# Shaping a minibinder against a bacterial PIN domain protein

The target is a bacterial PIN domain-containing protein.

Target sequence: MVMNDYVADTHALCWYLTRDPRLGTQAQAVFEQAASGNAKIWVSSIVLAEMFYLLDKQGRSFLFGELFEKLEQVEQFTFIDFVAEDTLQFSHFLAIPEMHDRIIVASAAKLAAVCLTKDEKIIASGLVNTRW

Starting binder: MSEEERRRAEAKKRLLRLVEEAVMAEDYDRARELVWDREDEDEGLYFVLQLLVNEAHDAKSPEAGKRRARRHIEELRAFNAEQERRLAQ

A model of the two together, with the target as the first chain:
């Protein structure tokens, strides 16, 4: 079976983890496909860092380890590191002005993955395929 | 504290009270809806409260869920009170 690869941005992952019904219909279907073993969702280290920051702003950073472990334990989620060499690709993504968005999109390009995002700047850029 | 900071602090206190009341009534849909309106203002608060509500809903029993939610909300109140003290000094 050929599995499709996806990269979730922070918003998509957080809405999935919180079971927010406003998660896009196509993104919801992708998360369901991944849970049944028919897709892989890559989580960038920058997305993990942003999740920690969200928790820390409320004095709840101690919850991060549990969330990290939940993501690590399931086969449908895989972590992708941001390494020094990845910065060499940023000149291809100048249309993405935010640094953390640029890291996420660059990860999707590196993996030939579809980006799960509602961000209109990422979608309009055409630099990677998106699904929401 | 500035007037805007005071207004945000009071709004946060009201939100915690309303979410707690909804969870204690086992009205988890209402608890989640209360939090949706706050996402644009505070993504961190949104994330933490939605996790709290879902954890309460997924608990082994309603009583266990309510106890856990009350504990988490009291910890958030203590955190907020500490932040307010720092702003007042």
């Amino acid at each position: 079976m050929v599995m499709n690869d996806y990269v979730a941005d922070t918003h998509a992952l957080c809405w999935y983890l919180t079971r927010d019904p406003r998660l896009g219909t196509q993104a919801q279907a992708v998360f369901e496909q991944a849970a049944s073993g028919n897709a892989k969702i890559w989580v960038s280290s920058i997305v993990l860092a942003e999740m920690f920051y969200l928790l820390d702003k409320q004095g709840r950073s101690f919850l991060f380890g549990e969330l990290f472990e939940k993501l690590e334990q399931v086969e449908q989620f895989t972590f992708i590191d941001f390494v020094a060499e990845d910065t060499l690709q940023f000149s291809h993504f100048l249309a993405i002005p935010e640094m953390h968005d640029r890291i996420i999109v660059a990860s999707a390009a590196k993996l030939a993955a579809v980006c799960l995002t509602k961000d209109e700047k990422i979608i309009a850029s055409g630099l990677v395929n998106t699904r929401w | 504290m500035s007037e805007e900071e005071r207004r945000r602090a009071e709004a946060k206190k009201r939100l915690l009270r309303l979410v707690e009341e909804a969870v204690m009534a086992e009205d988890y849909d209402r608890a989640r809806e209360l939090v949706w309106d706050r996402e644009d203002e505070d993504e961190g608060l949104y994330f933490v409260l939605q996790l709290l509500v879902n954890e309460a809903h997924d608990a082994k029993s309603p009583e266990a869920g309510k106890r856990r939610a009350r504990r988490h909300i009291e910890e958030l109140r203590a955190f907020n009170a500490e932040q307010e003290r720092r702003l007042a000094q």

Every structure and change in binding described here is a computed prediction, plausible but never measured.

## Helix 3 and its neighbour, helix 2

Step 1 is F47R. The binder's F47, on helix 3, nestles against target C14, T18, L54, L55 and L67. Does this variant gain or lose affinity?

Result: It is predicted to lose a great deal against its parent, the starting binder. No reliable complex emerges, probably because a charge is costly to bury in this largely nonpolar patch.

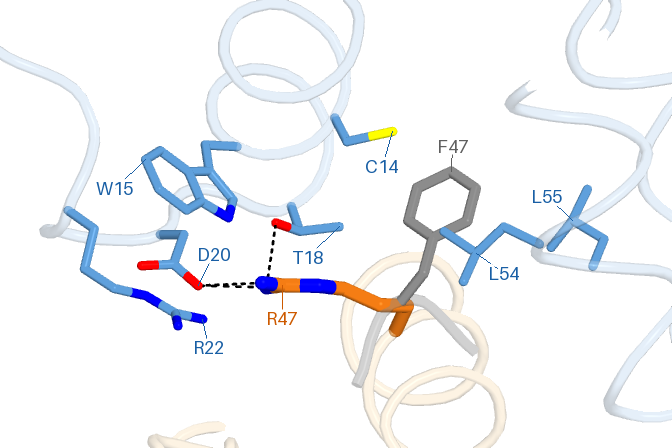
F47R near target C14, T18, L54 and L55, with the old side chain gray, the new one orange and target residues blue. These views use one predicted model apiece and draw its polar contacts as dashes; the description keeps to bonds found in a majority of the models.

Step 2, L51N, replaces a helix 3 leucine lying against target T18 and L67. Should we worry that it wrecks binding?

Result: No, predicted binding hardly moves, and the parent stays. Asparagine only grazes target L17 and T18, but a new hydrogen bond from binder E39 to target H11 may offset the lost packing.

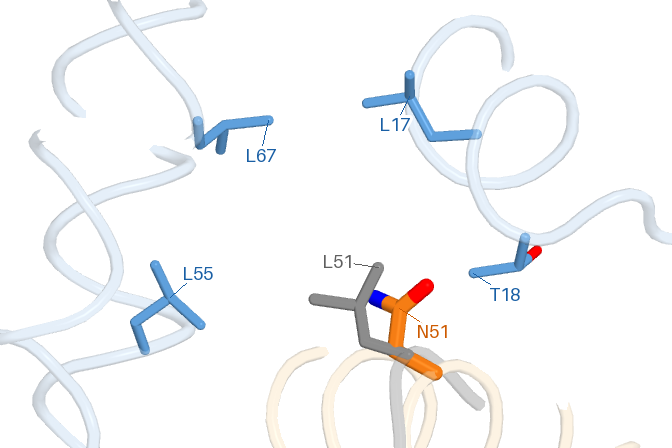
L51N beside target L17, T18, L55 and L67.

Step 3, F47T, puts threonine where the ring meets target C14, T18 and the nearby leucines. Is binding preserved?

Result: No, it is predicted to fall sharply, with no dependable placement of the binder. Threonine is presumably too small to fill the ring's space.

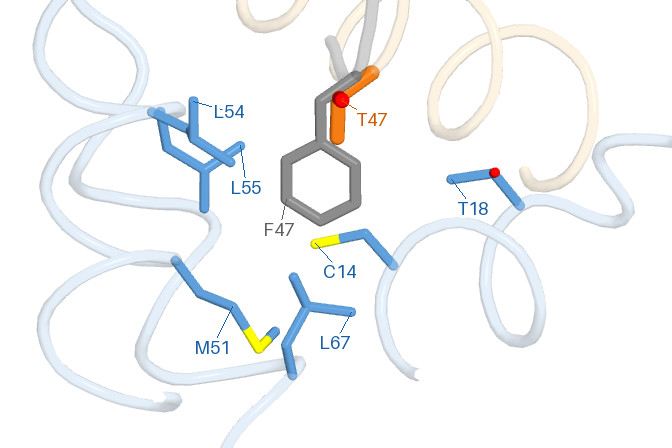
F47T among target C14, T18, M51, L54, L55 and L67.

Step 4, V48M, lengthens a helix 3 side chain that touches target L55, Q58 and R60. Would you say affinity improves?

Result: No, modelled affinity drops steeply. The bound arrangement becomes uncertain, perhaps because methionine overfills a space suited to valine.

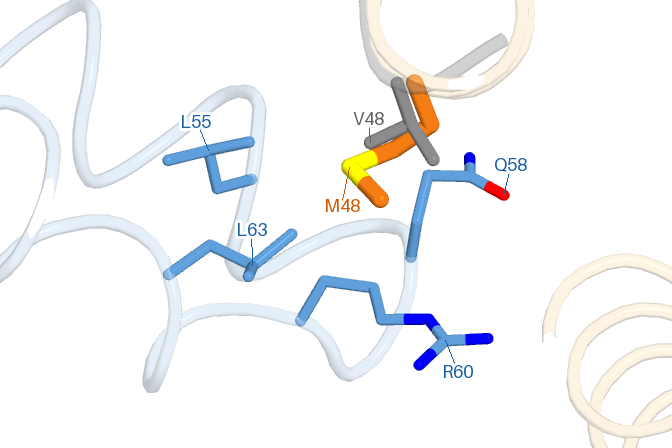
V48M with target L55, Q58, R60 and L63.

Step 5 is W36Y, on helix 2, where tryptophan rests on target P21 and R22. Does it bind better?

Result: No, predicted binding stays about the same, so the parent is retained. Tyrosine keeps the contact with target P21 and gives up R22, while binder E39 gains a hydrogen bond to target H11. The larger ring seems dispensable.

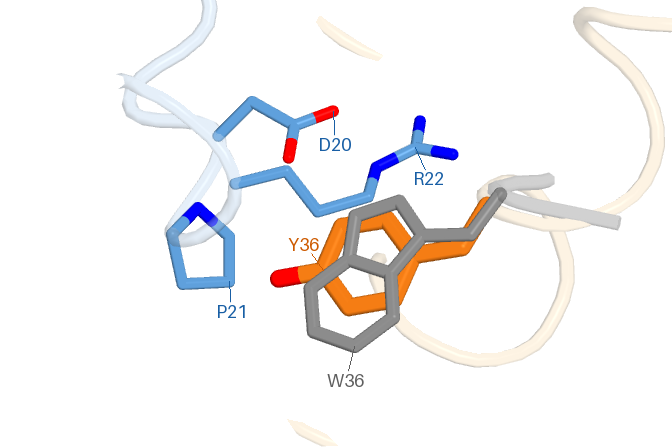
W36Y next to target D20, P21 and R22.

## Along the length of helix 3

Step 6, G44S, adds a side chain where glycine only brushes target L54 and Q58. Is affinity gained or lost?

Result: Predicted affinity rises, and this variant becomes the parent. Serine sits against target L54, K57 and Q58 and hydrogen-bonds to Q58, apparently filling a small gap with a useful hydroxyl.

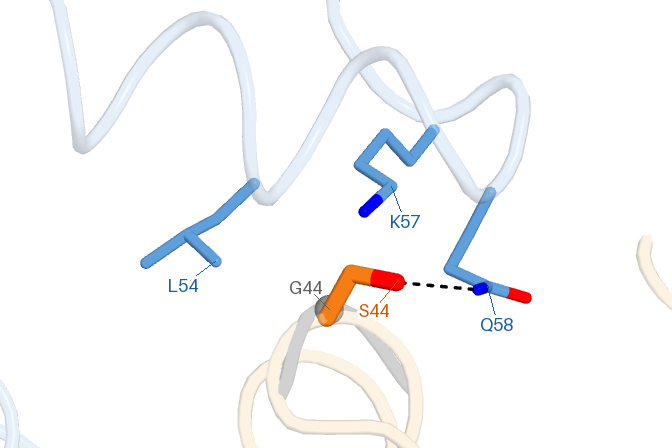
G44S facing target L54, K57 and Q58.

Step 7, S44T, adds a methyl group to that serine, amid target L54, K57 and Q58. Is there cause for concern?

Result: Yes, binding is predicted to worsen greatly. Threonine makes the same contacts, hydrogen bond included, so they do not explain the loss. Its branch close to the backbone may suit the helix or the gap poorly.

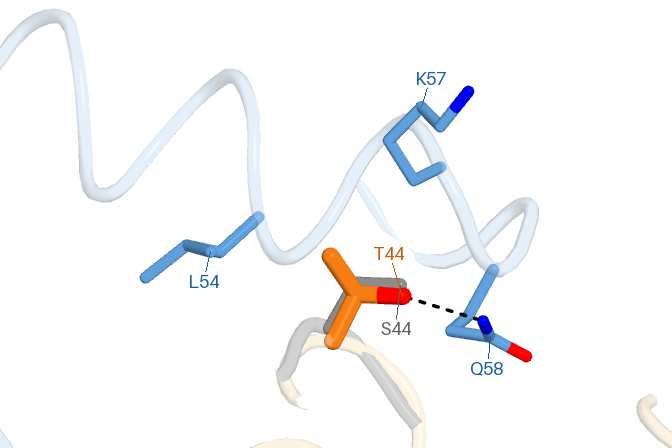
S44T facing target L54, K57 and Q58.

Step 8, Q50L, replaces a glutamine that touches target T18 and hydrogen-bonds to T18 and D20. Does binding hold up?

Result: Yes, it is essentially preserved in the prediction, and the parent stands. Leucine leans on both residues, while binder E43 trades a hydrogen bond to target H11 for a salt bridge to R22. The gains and losses may cancel.

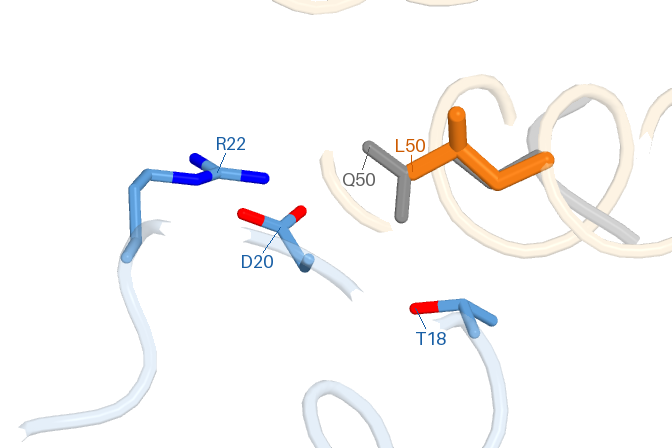
Q50L near target T18, D20 and R22.

Step 9, D58W, replaces an aspartate that forms a salt bridge with target R19. Would you expect affinity to improve?

Result: No, computed affinity drops. Tryptophan lies against target R19, but that contact seems a poor substitute for an opposite charge.

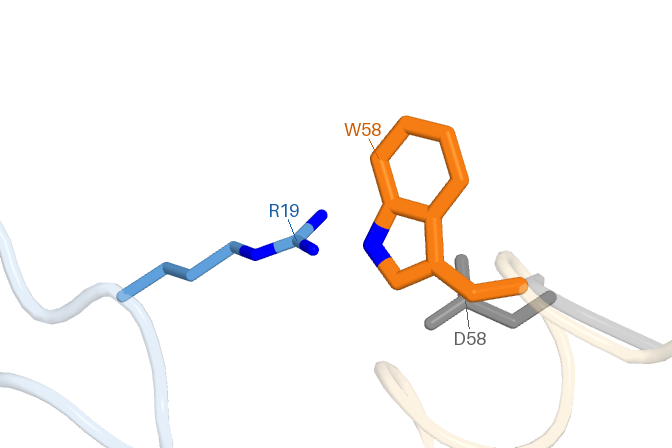
D58W beside target R19.

## Helix 4 and the target's K57 to R60 stretch

Step 10, L76F, enlarges a helix 4 residue that touches target R60. Does it make a better binder?

Result: No, it is predicted to bind worse. Phenylalanine meets target Q58 instead, and packing is lost between binder S44 and target Q58 and between binder E75 and target R60. The ring may be displacing its neighbours.

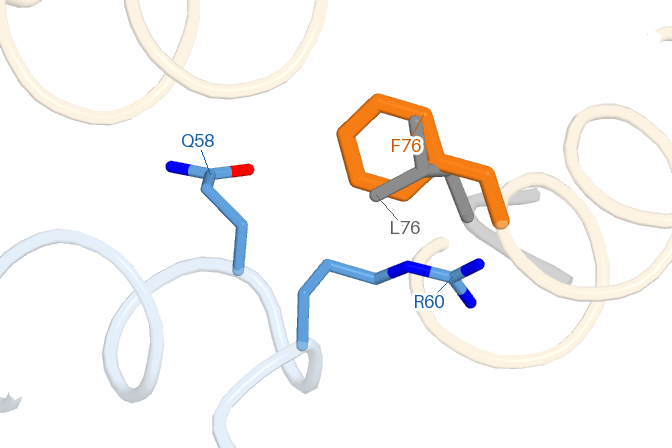
L76F with target Q58 and R60.

Step 11, F79E, puts an acid in place of a ring covering target K57, Q58 and G59. Does affinity rise or fall?

Result: Modelled affinity falls a long way. Glutamate forms a salt bridge with target R60, which apparently cannot repay the loss of the ring's broad contact.

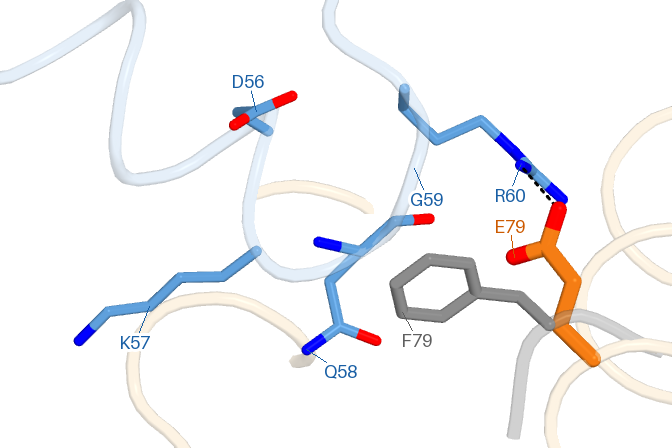
F79E alongside target D56 through R60.

## The faces of helices 2 and 3

Step 12, S44Y, swaps the serine touching target L54, K57 and Q58 for tyrosine. Should we fear for binding?

Result: Yes, a large loss is predicted, and no trustworthy complex forms. The ring is probably too big for this gap.

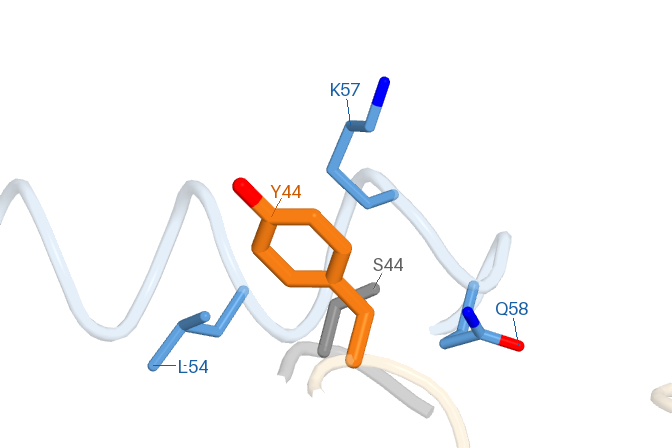
S44Y facing target L54, K57 and Q58.

Step 13, W36L, replaces the tryptophan that, in the current parent, touches target D20 and P21. Is binding maintained?

Result: It is predicted to be maintained and improved, so W36L joins G44S in the parent. Leucine keeps target P21, and binder F47 now reaches target M51, though binder S44 packs less against target Q58. Since tyrosine made little difference, a compact, nonaromatic side chain may let the binder settle better.

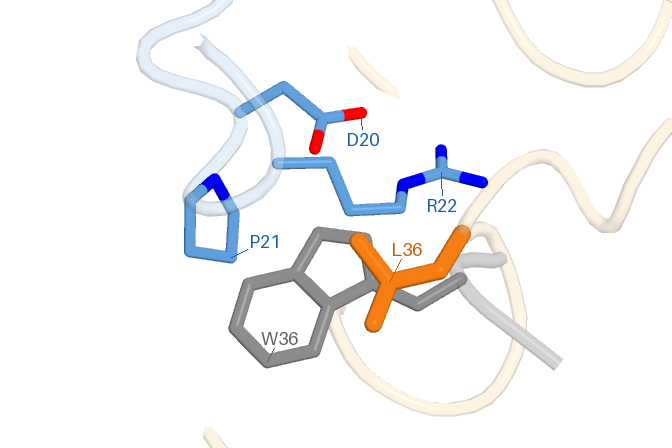
W36L next to target D20, P21 and R22.

Step 14, D58H, puts histidine in place of the aspartate paired with target R19. Can you tell whether affinity improves?

Result: Predicted affinity drops heavily. Histidine touches and hydrogen-bonds to target R19, but the salt bridge is gone, as it was with tryptophan. Binder Q50 also loses its hydrogen bond to target T18, and binder E55 nears the like-charged target E66, which may deepen the loss.

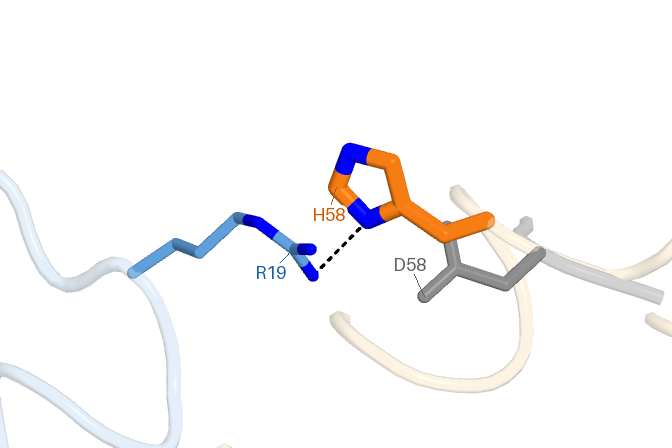
D58H beside target R19.

Step 15, L51V, shortens a leucine now resting on target T18. Does binding go up?

Result: No, it is expected to be far weaker. Valine only skims target T18, L63 and L67, and binder E55 again approaches target E66. Asparagine also made little contact yet was tolerated, so the cause may be valine's branched shape in the helix or the accompanying shift.

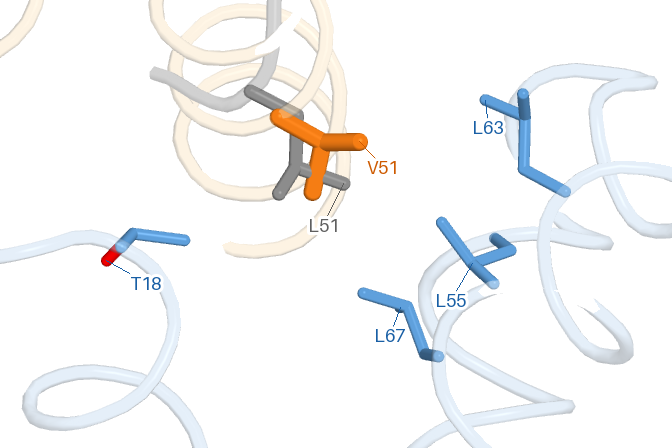
L51V among target T18, L55, L63 and L67.

## The rim of the interface

Step 16, R38D, reverses the charge of a binder loop residue that just reaches target R22. Does the variant gain or lose affinity?

Result: It gains predicted affinity and becomes the parent. Aspartate has no lasting contact with the target, so the benefit likely comes from removing repulsion between arginines, or from attraction at a distance.

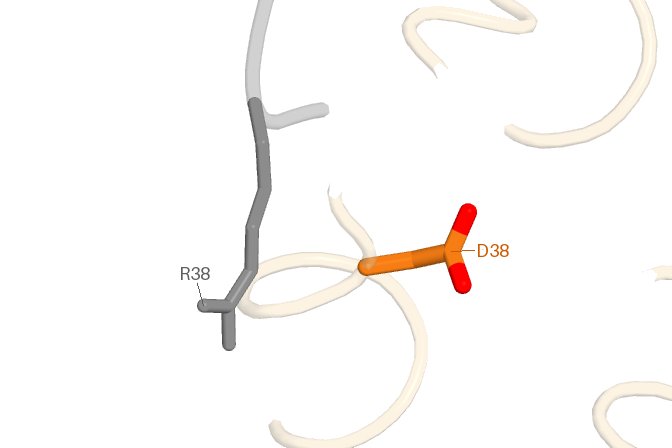
R38D, with the old binder laid onto the new pose and no target residue close enough to draw.

Step 17, E75G, removes a helix 4 side chain that lies against target R60 and forms a salt bridge with it. Should that worry us?

Result: No, predicted binding is about level, and the parent is kept. Glycine scarcely meets target R60, while binder H72 shifts its packing from R60 to target F62 and L63, possibly compensating.

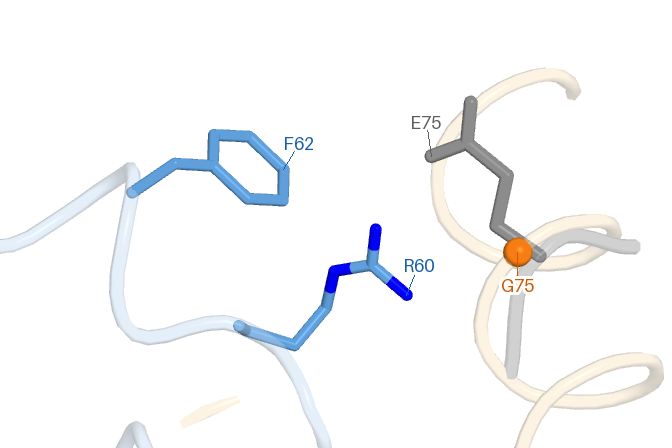
E75G near target R60 and F62.

## The whole interface

The best design carries W36L, R38D and G44S, and is predicted to bind far better than the starting binder.

Final binder: MSEEERRRAEAKKRLLRLVEEAVMAEDYDRARELVLDDEDEDESLYFVLQLLVNEAHDAKSPEAGKRRARRHIEELRAFNAEQERRLAQ

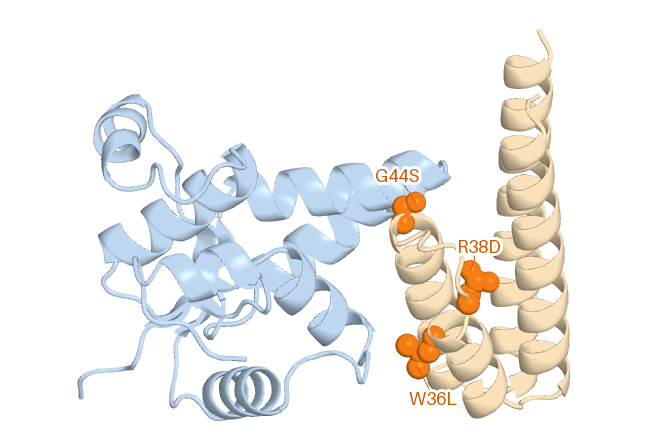
The final complex, with the target pale blue, the binder pale orange and the side chains changed by W36L, R38D and G44S as orange spheres.

The predictions favor a binder anchored by helix 3, with phenylalanine at 47 in the target's nonpolar patch and a compact valine at 48. Position 44 does best with serine, small and able to hydrogen-bond to target Q58, and position 58 with an acid facing target R19. On helix 4, leucine at 76 and phenylalanine at 79 cover the target's K57 to R60 stretch. Near target P21 and R22, leucine is preferred to an aromatic ring at binder position 36, and aspartate to arginine at 38.

They disfavor a charged or small polar residue at 47, extra bulk at 44, 48 or 76, valine at 51, an acid at 79 and loss of the charge at 58. Q50L, L51N and E75G are each tolerated, so a contact seen in the model is not always one that predicted binding depends on.